User: The target is response regulator rcp1, from Bacteria candidate phyla.

Target sequence: MREDEIKTNPRILLVEDNPAESRLIREIFKGFDPGCIIVSAKDGVEATDILLRDKDTNFDIIILDLNLPRKSGLEVLSEIKKDTPASGIPVVVLSTSDSETDIKRSYELSANCYITKPAGLDSLIDAVRGIDNFWLVLSKRMH

Starting minibinder: SIEEGLTRKERVIYLNFRLFKERYESGKSKATREQAKAFVRYLMSKVDENSVVYKKIKEFLDELQ

Computed backbone of the complex, before any changes:
Amino acid sequence: MREDEIKTNPRILLVEDNPAESRLIREIFKGFDPGCIIVSAKDGVEATDILLRDKDTNFDIIILDLNLPRKSGLEVLSEIKKDTPASGIPVVVLSTSDSETDIKRSYELSANCYITKPAGLDSLIDAVRGIDNFWLVLSKRMH
Amino acid sequence: SIEEGLTRKERVIYLNFRLFKERYESGKSKATREQAKAFVRYLMSKVDENSVVYKKIKEFLDELQ
């Protein structure tokens, strides 16, 4: 086994307030990429505490729900993209919202892409596989 | 406009595509060419292959290849 394959385990910040959804998304990621490391934040304040206060910015991707308590996902996005050490981390919005306003605002605040969270389990598995392929597997390359 | 003739689902996918494309082409996106191809294929999968939106996105995908 090549050493770079062992050292390239992706590290993911998952920002999702629904514990069942958070657990489900984590299990789906682990199924596709067992070596991934998932740190969970249950709301927007916890997410910014991790990224800005504690300065833990060693993430390959942030997966961000917009509907979060205490601090919304759009507020989180705005704060981390304002010339902070976290601004270079790709942000994938994963939200139940399919409103044009939310999509437009997310991109204005420098989200990297926007994925509408589907209702069905099979569709959610496909969306998470897409995120893993788009941002984690393809970026590893020598996979 | 093209947007006036679209279903709601088509309009949302087209907006998502246009905003992603603008950031990619201006260099504000950090997506690689392969990541951009993967994302626009995902968007294409959400609309009918005969739709105007599918065809617009496919034009961009072909430019990336």

All structures and outcomes here are computed predictions, with no experiment behind them.

The first trial makes the binder replacements L15->M, L19->A and A38->S. What happens?

Expert: The variant comes out behind in the prediction. In the starting design, our current lead, L15 rests against target E100, L19 against target I103, K104 and Y107, and A38 against target F134. The variant has no reliable pose. Shortening L19 may leave a gap, but its effect isn't isolated.

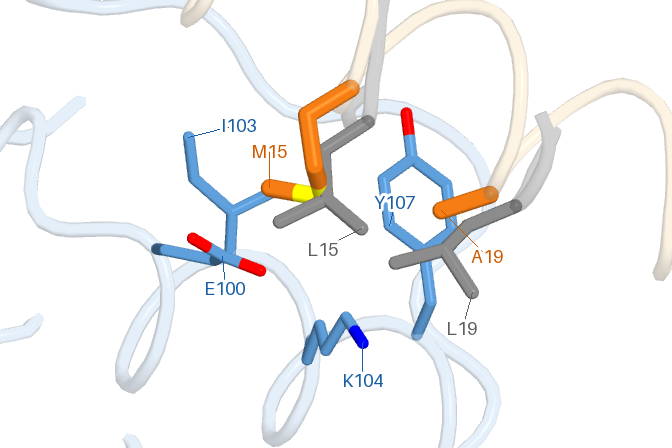
L19->A and L15->M near target E100, I103, K104 and Y107, with old side chains gray, new ones orange and target residues blue. The close-ups each come from a single predicted structure, whose polar contacts are dashed; the text goes by what most predictions agree on, which may be fewer bonds.

User: What about R11->I alone?

Expert: That is expected to be a much weaker binder. R11, in the binder's first helix, forms a salt bridge with target E100. Isoleucine cannot pair with that negative charge, which probably explains why the model no longer settles on a pose.

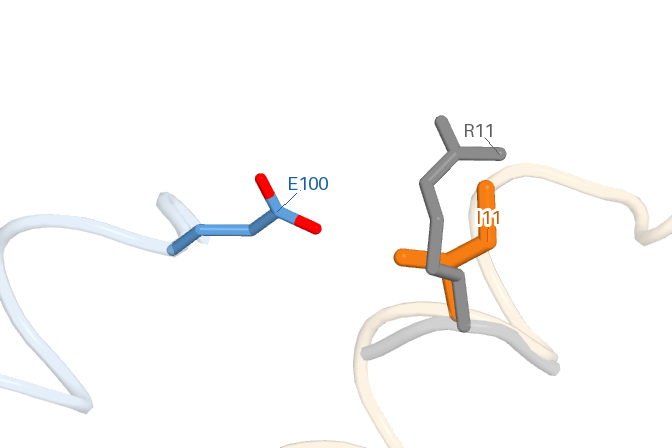
R11->I beside target E100.

User: And N16->L?

Expert: It is far less likely to bind, by the model. N16, also in the first helix, touches target I103 and Y107 and hydrogen-bonds to Y107 and the Y114 backbone. Leucine is similar in size but cannot make those bonds, a plausible reason its placement is uncertain.

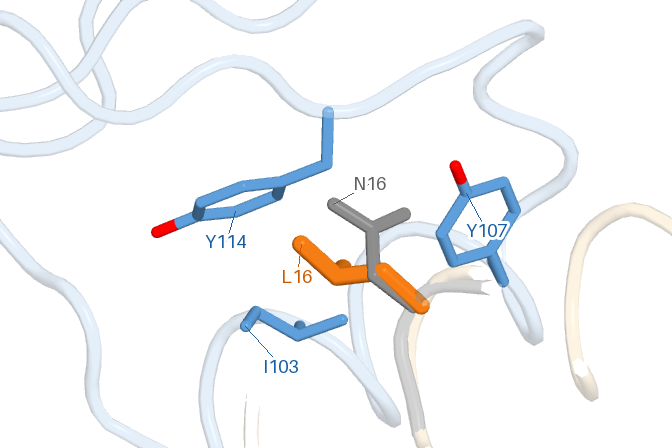
N16->L laid onto the earlier pose, with target I103, Y107 and Y114.

User: How do L19->A, Q35->N and Y42->F fare together?

Expert: They are computed to be strongly unfavorable. In the second helix, Q35 hydrogen-bonds to the backbone of target F134 and touches W135, while Y42 lies against target I115 and F134. Asparagine may not reach that backbone, but L19 shrinks too, and no clear pose emerges to separate the causes.

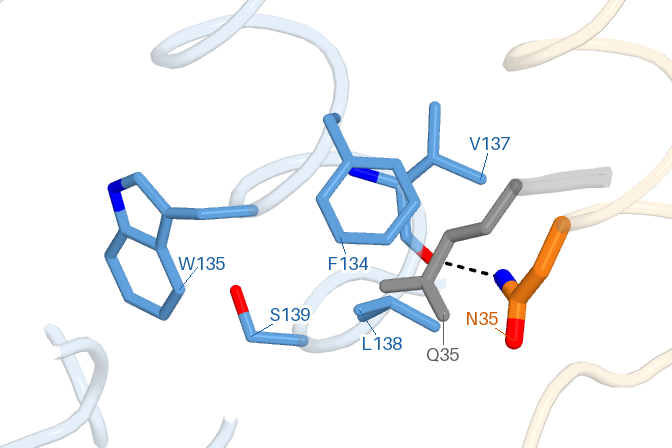
Q35->N near target F134, W135 and L138.

User: What do F20->I, E34->D and Y42->E do?

Expert: They put the design far behind in the prediction, with no dependable pose. F20 leans on target Y107, and E34 only grazes target L138. Losing the rings of F20 and Y42, and bringing a charge to the nonpolar target I115 and F134, could each contribute.

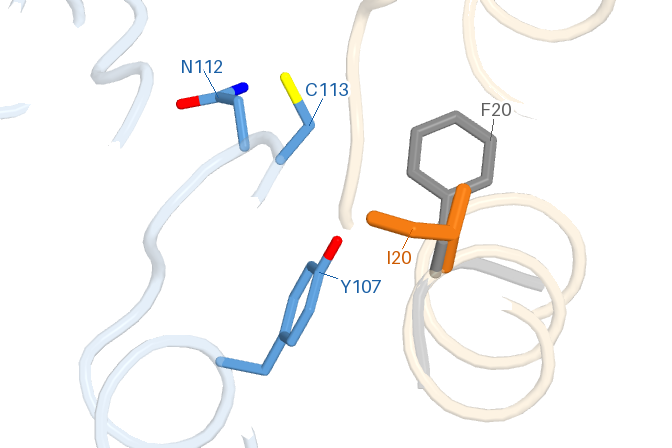
F20->I laid onto the earlier pose, near target Y107, N112 and C113.

User: Next come V12->N, N16->V and Y42->L.

Expert: A much weaker binder is expected. V12 only brushes target D98, E100 and I103. The new contacts are uncertain, but valine at 16 cannot keep the side-chain hydrogen bonds, echoing the leucine result.

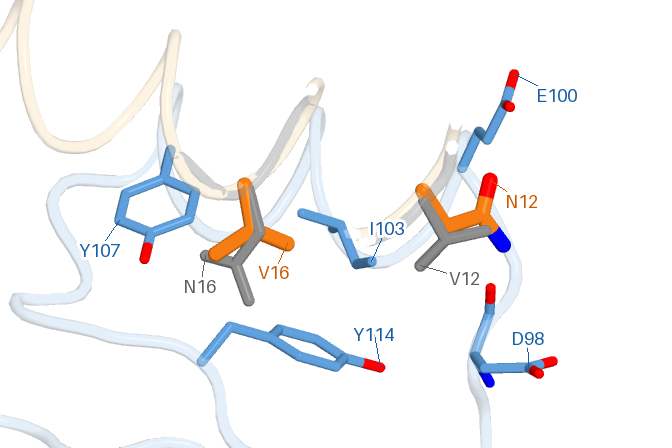
N16->V and V12->N laid onto the earlier pose, near target D98, E100, I103, Y107 and Y114.

User: What about L19->F, R23->W and F39->V?

Expert: The model finds binding far less likely. R23 lies along target Y107 and S110, and F39 against target C113 and F134. New rings at 19 and 23 might crowd Y107 while valine underfills position 39, though no trustworthy pose confirms this.

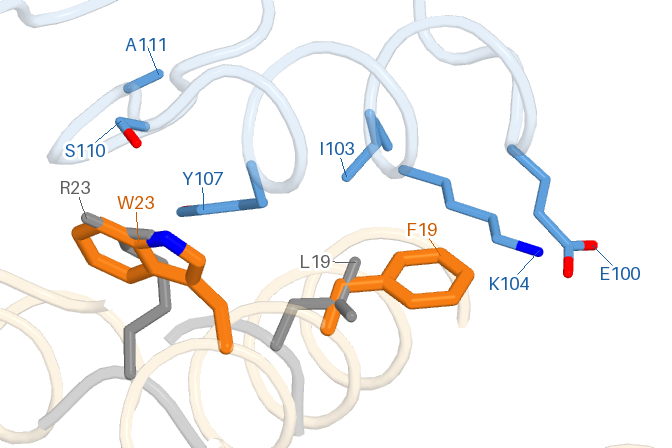
L19->F and R23->W near target I103, K104, Y107 and S110.

User: And V12->Y, A38->Y and F39->I?

Expert: This set comes out behind in the prediction, and its docking is unclear. Tyrosines may be too bulky where V12 skims target E100 and A38 meets target F134, but the loss of the F39 ring could also be responsible.

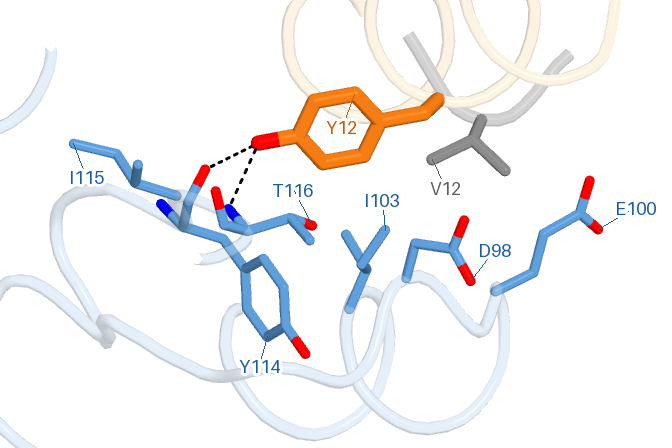
V12->Y near target D98, E100 and I103.

User: How about F20->D, R23->N and T32->E?

Expert: The combination is computed to be very unfavorable, and no firm pose results. T32, in a binder loop, has no steady target contact. F20 and R23 both cover target Y107, which short polar side chains would probably do poorly.

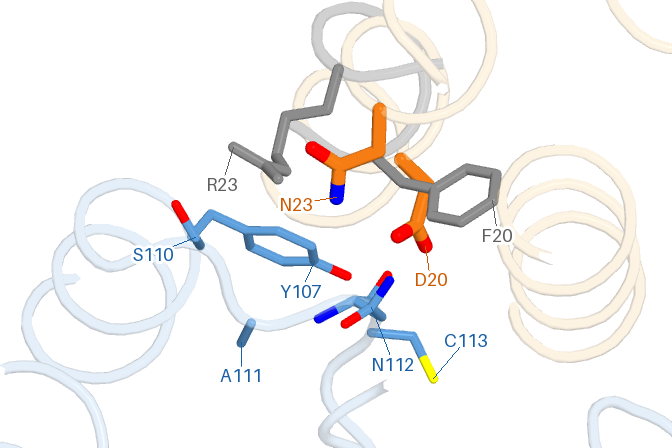
F20->D and R23->N laid onto the earlier pose, near target Y107 and S110.

User: What follows from R11->E, K30->L and F39->E?

Expert: The design falls far behind in the prediction. Glutamate at 11 would repel target E100, and at 39 it would put a charge against target C113 and F134. K30, in the loop, just grazes target N112; without a credible pose, leucine there can't be judged.

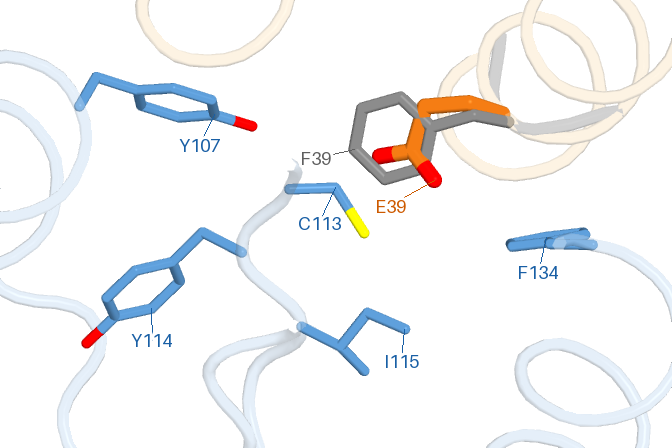
F39->E laid onto the earlier pose, near target C113, I115 and F134.

User: And N16->L with R23->M and F39->Y?

Expert: This is expected to bind much more weakly, and its position is unresolved. N16->L was a large setback alone, so this says little about methionine beside target Y107 or an added hydroxyl near target F134.

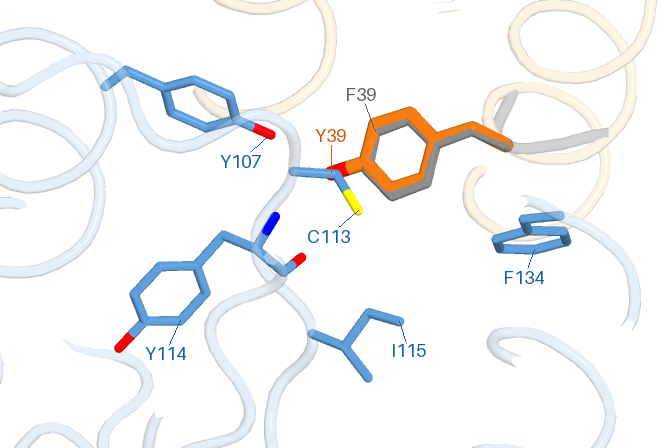
F39->Y laid onto the earlier pose, near target Y107, C113 and F134.

User: What does N16->Y do by itself?

Expert: It makes binding far less likely, by the model, and leaves no convincing pose. Tyrosine can hydrogen-bond, but its long ring probably cannot reproduce the fit of asparagine between target Y107 and the Y114 backbone.

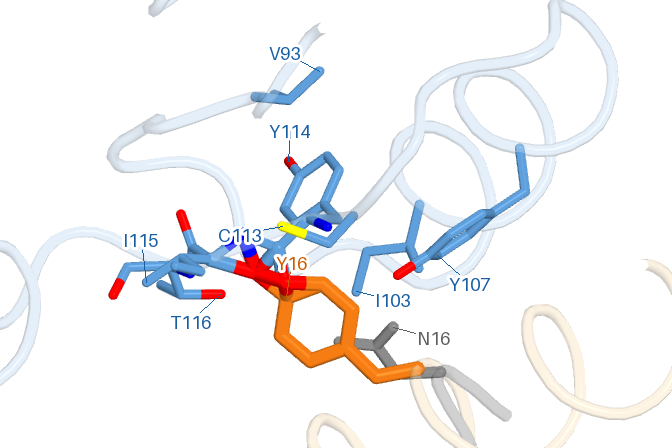
N16->Y among target I103, Y107 and Y114.

User: Next are L15->V, L19->Q and Y42->I.

Expert: They are computed to be highly unfavorable. Positions 15 and 42 get shorter, and 19 turns polar beside target I103 and Y107. Both helices may lose nonpolar contact, although the new arrangement is too uncertain to tell.

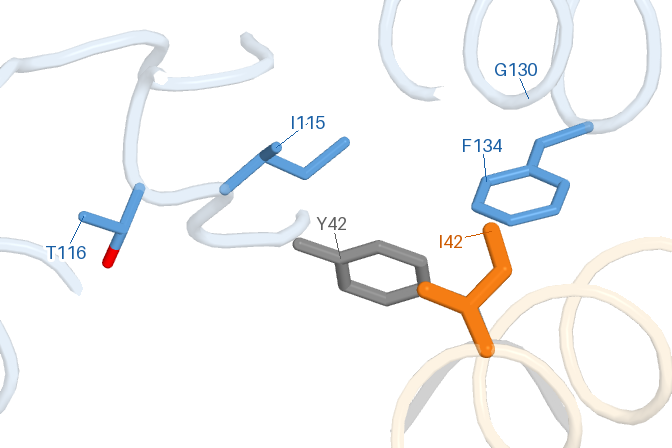
Y42->I laid onto the earlier pose, near target I115 and F134.

User: What about R8->H, R23->E and F39->Q?

Expert: The prediction puts this variant far behind, without a settled pose. R8, in the first helix, forms a salt bridge with target D98 that the shorter, mostly neutral histidine is unlikely to keep. The changes facing target Y107 and F134 may share the blame.

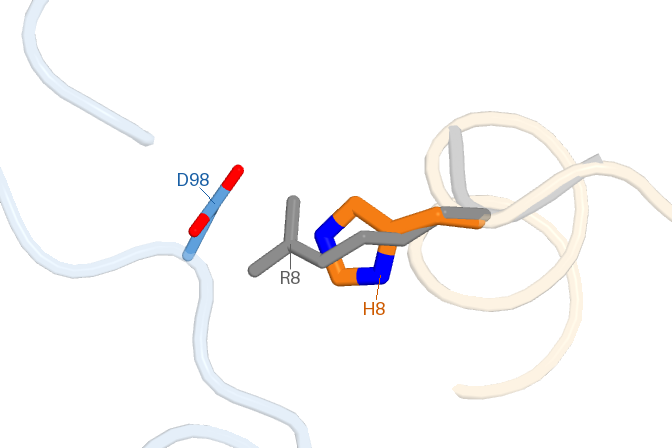
R8->H laid onto the earlier pose, beside target D98.

User: And V12->S, F39->Y and Y42->K?

Expert: A far weaker binder is expected, so the starting design remains the current lead. Serine offers less surface to target I103, and the other replacements bring a hydroxyl and a charge toward target F134. Any could matter, since the model cannot place the variant reliably.

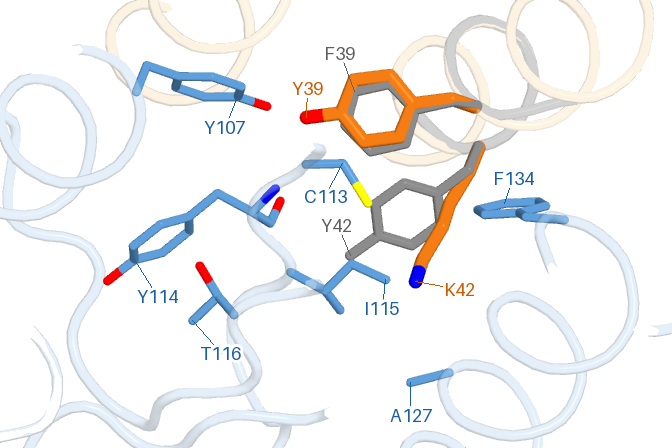
F39->Y and Y42->K laid onto the earlier pose, near target C113, I115 and F134.

User: How do V12->L, K30->L and A38->L fare?

Expert: They come out ahead in the prediction, and all three enter the current lead. L12 sits against target D98 and E100, which valine only brushed. L30 reaches target G88 and P90, and L38 keeps the contact with target F134. Binder L15 also gains target I103 and K104. Leucine probably fills spare room at these sites, but no single replacement can take the credit.

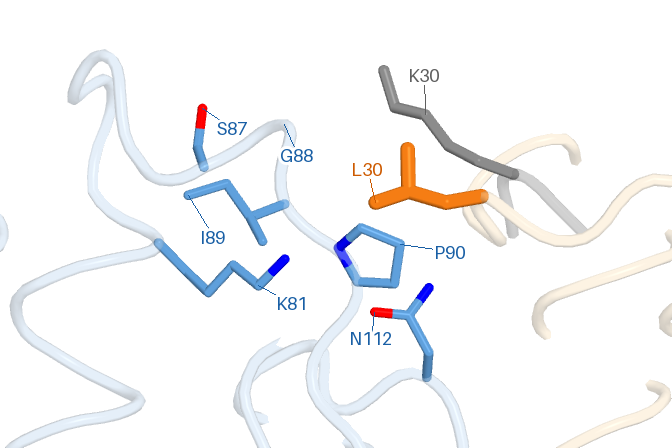
K30->L near target G88, P90 and N112.

User: What does E34->R do to that design?

Expert: Binding becomes far more likely, by the model, and R34 joins the current lead. Where glutamate only grazed target L138, arginine lies against it, presumably using its long hydrocarbon stem. No salt bridge appears, so the contacts may not explain the whole gain.

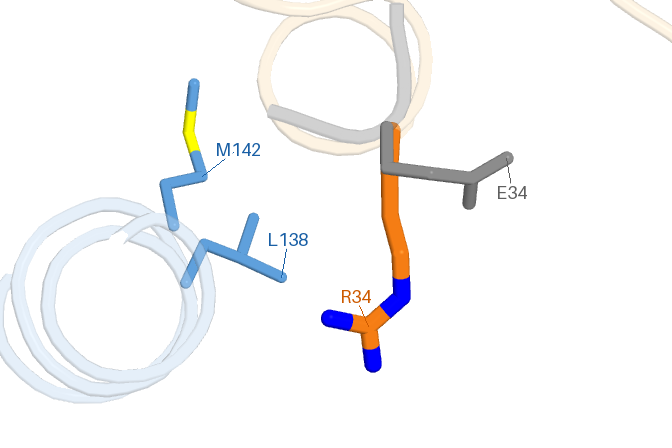
E34->R beside target L138 and M142.

User: And F20->T, L30->T and L38->M?

Expert: These are computed to be unfavorable and are not kept. T20 trades nonpolar contact with target Y107 for a hydrogen bond. T30 hydrogen-bonds to target N112 but gives up G88 and P90, while M38 still meets target F134.

Elsewhere, binder N16 loses target I103, F39 gains target I115, and Y42 and K46 reach target D126, the lysine through a salt bridge. The new interactions apparently don't repay the lost nonpolar contact.

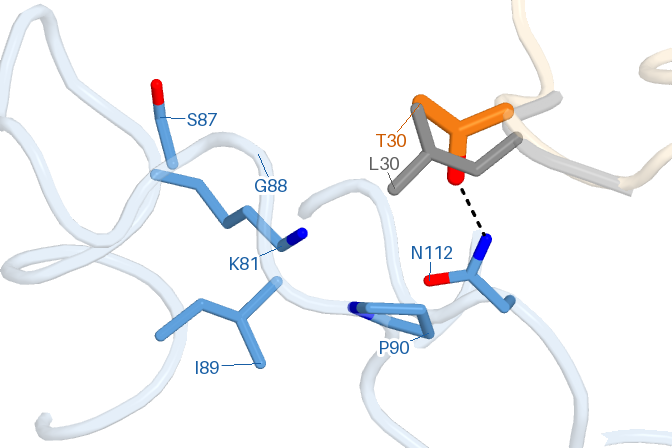
L30->T near target G88, P90 and N112.

User: Which design is best overall?

Expert: The one carrying V12->L, K30->L, E34->R and A38->L. It is expected to be a much stronger binder than the start, and its interface is confidently modelled.

Final sequence: SIEEGLTRKERLIYLNFRLFKERYESGKSLATRRQAKLFVRYLMSKVDENSVVYKKIKEFLDELQ

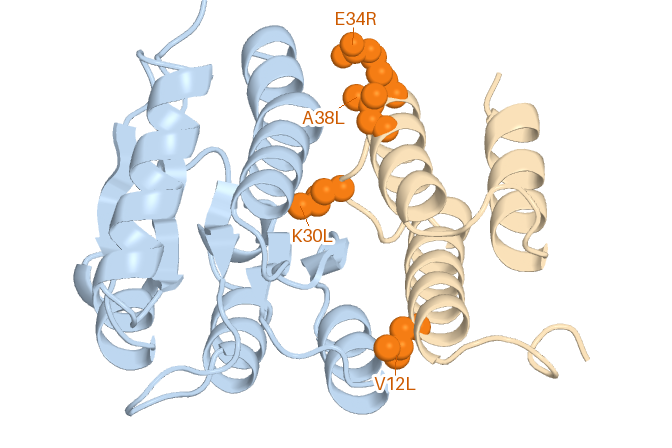
The final complex, with the target pale blue, the binder pale orange and the changed side chains as orange spheres.

User: What does this target want from a binder?

Expert: In the binder's first helix, the predictions favor R8 and R11 opposite target D98 and E100, and the small amide of N16 hydrogen-bonding to target Y107 and the Y114 backbone. L12, L15, L19, F20 and R23 cover the target surface from D98 to S110.

Further along, they favor L30 against target G88 and P90, R34 along target L138, and Q35 bonding to the target F134 backbone. L38, F39 and Y42 supply nonpolar surface for target C113, I115 and F134. Single replacements support R11, N16 and R34; the rest is inferred from contacts and grouped changes.

The predictions argue against removing the positive charge at 11, putting nonpolar or bulky residues at 16 and, more tentatively, shrinking the nonpolar contacts or making them polar or charged.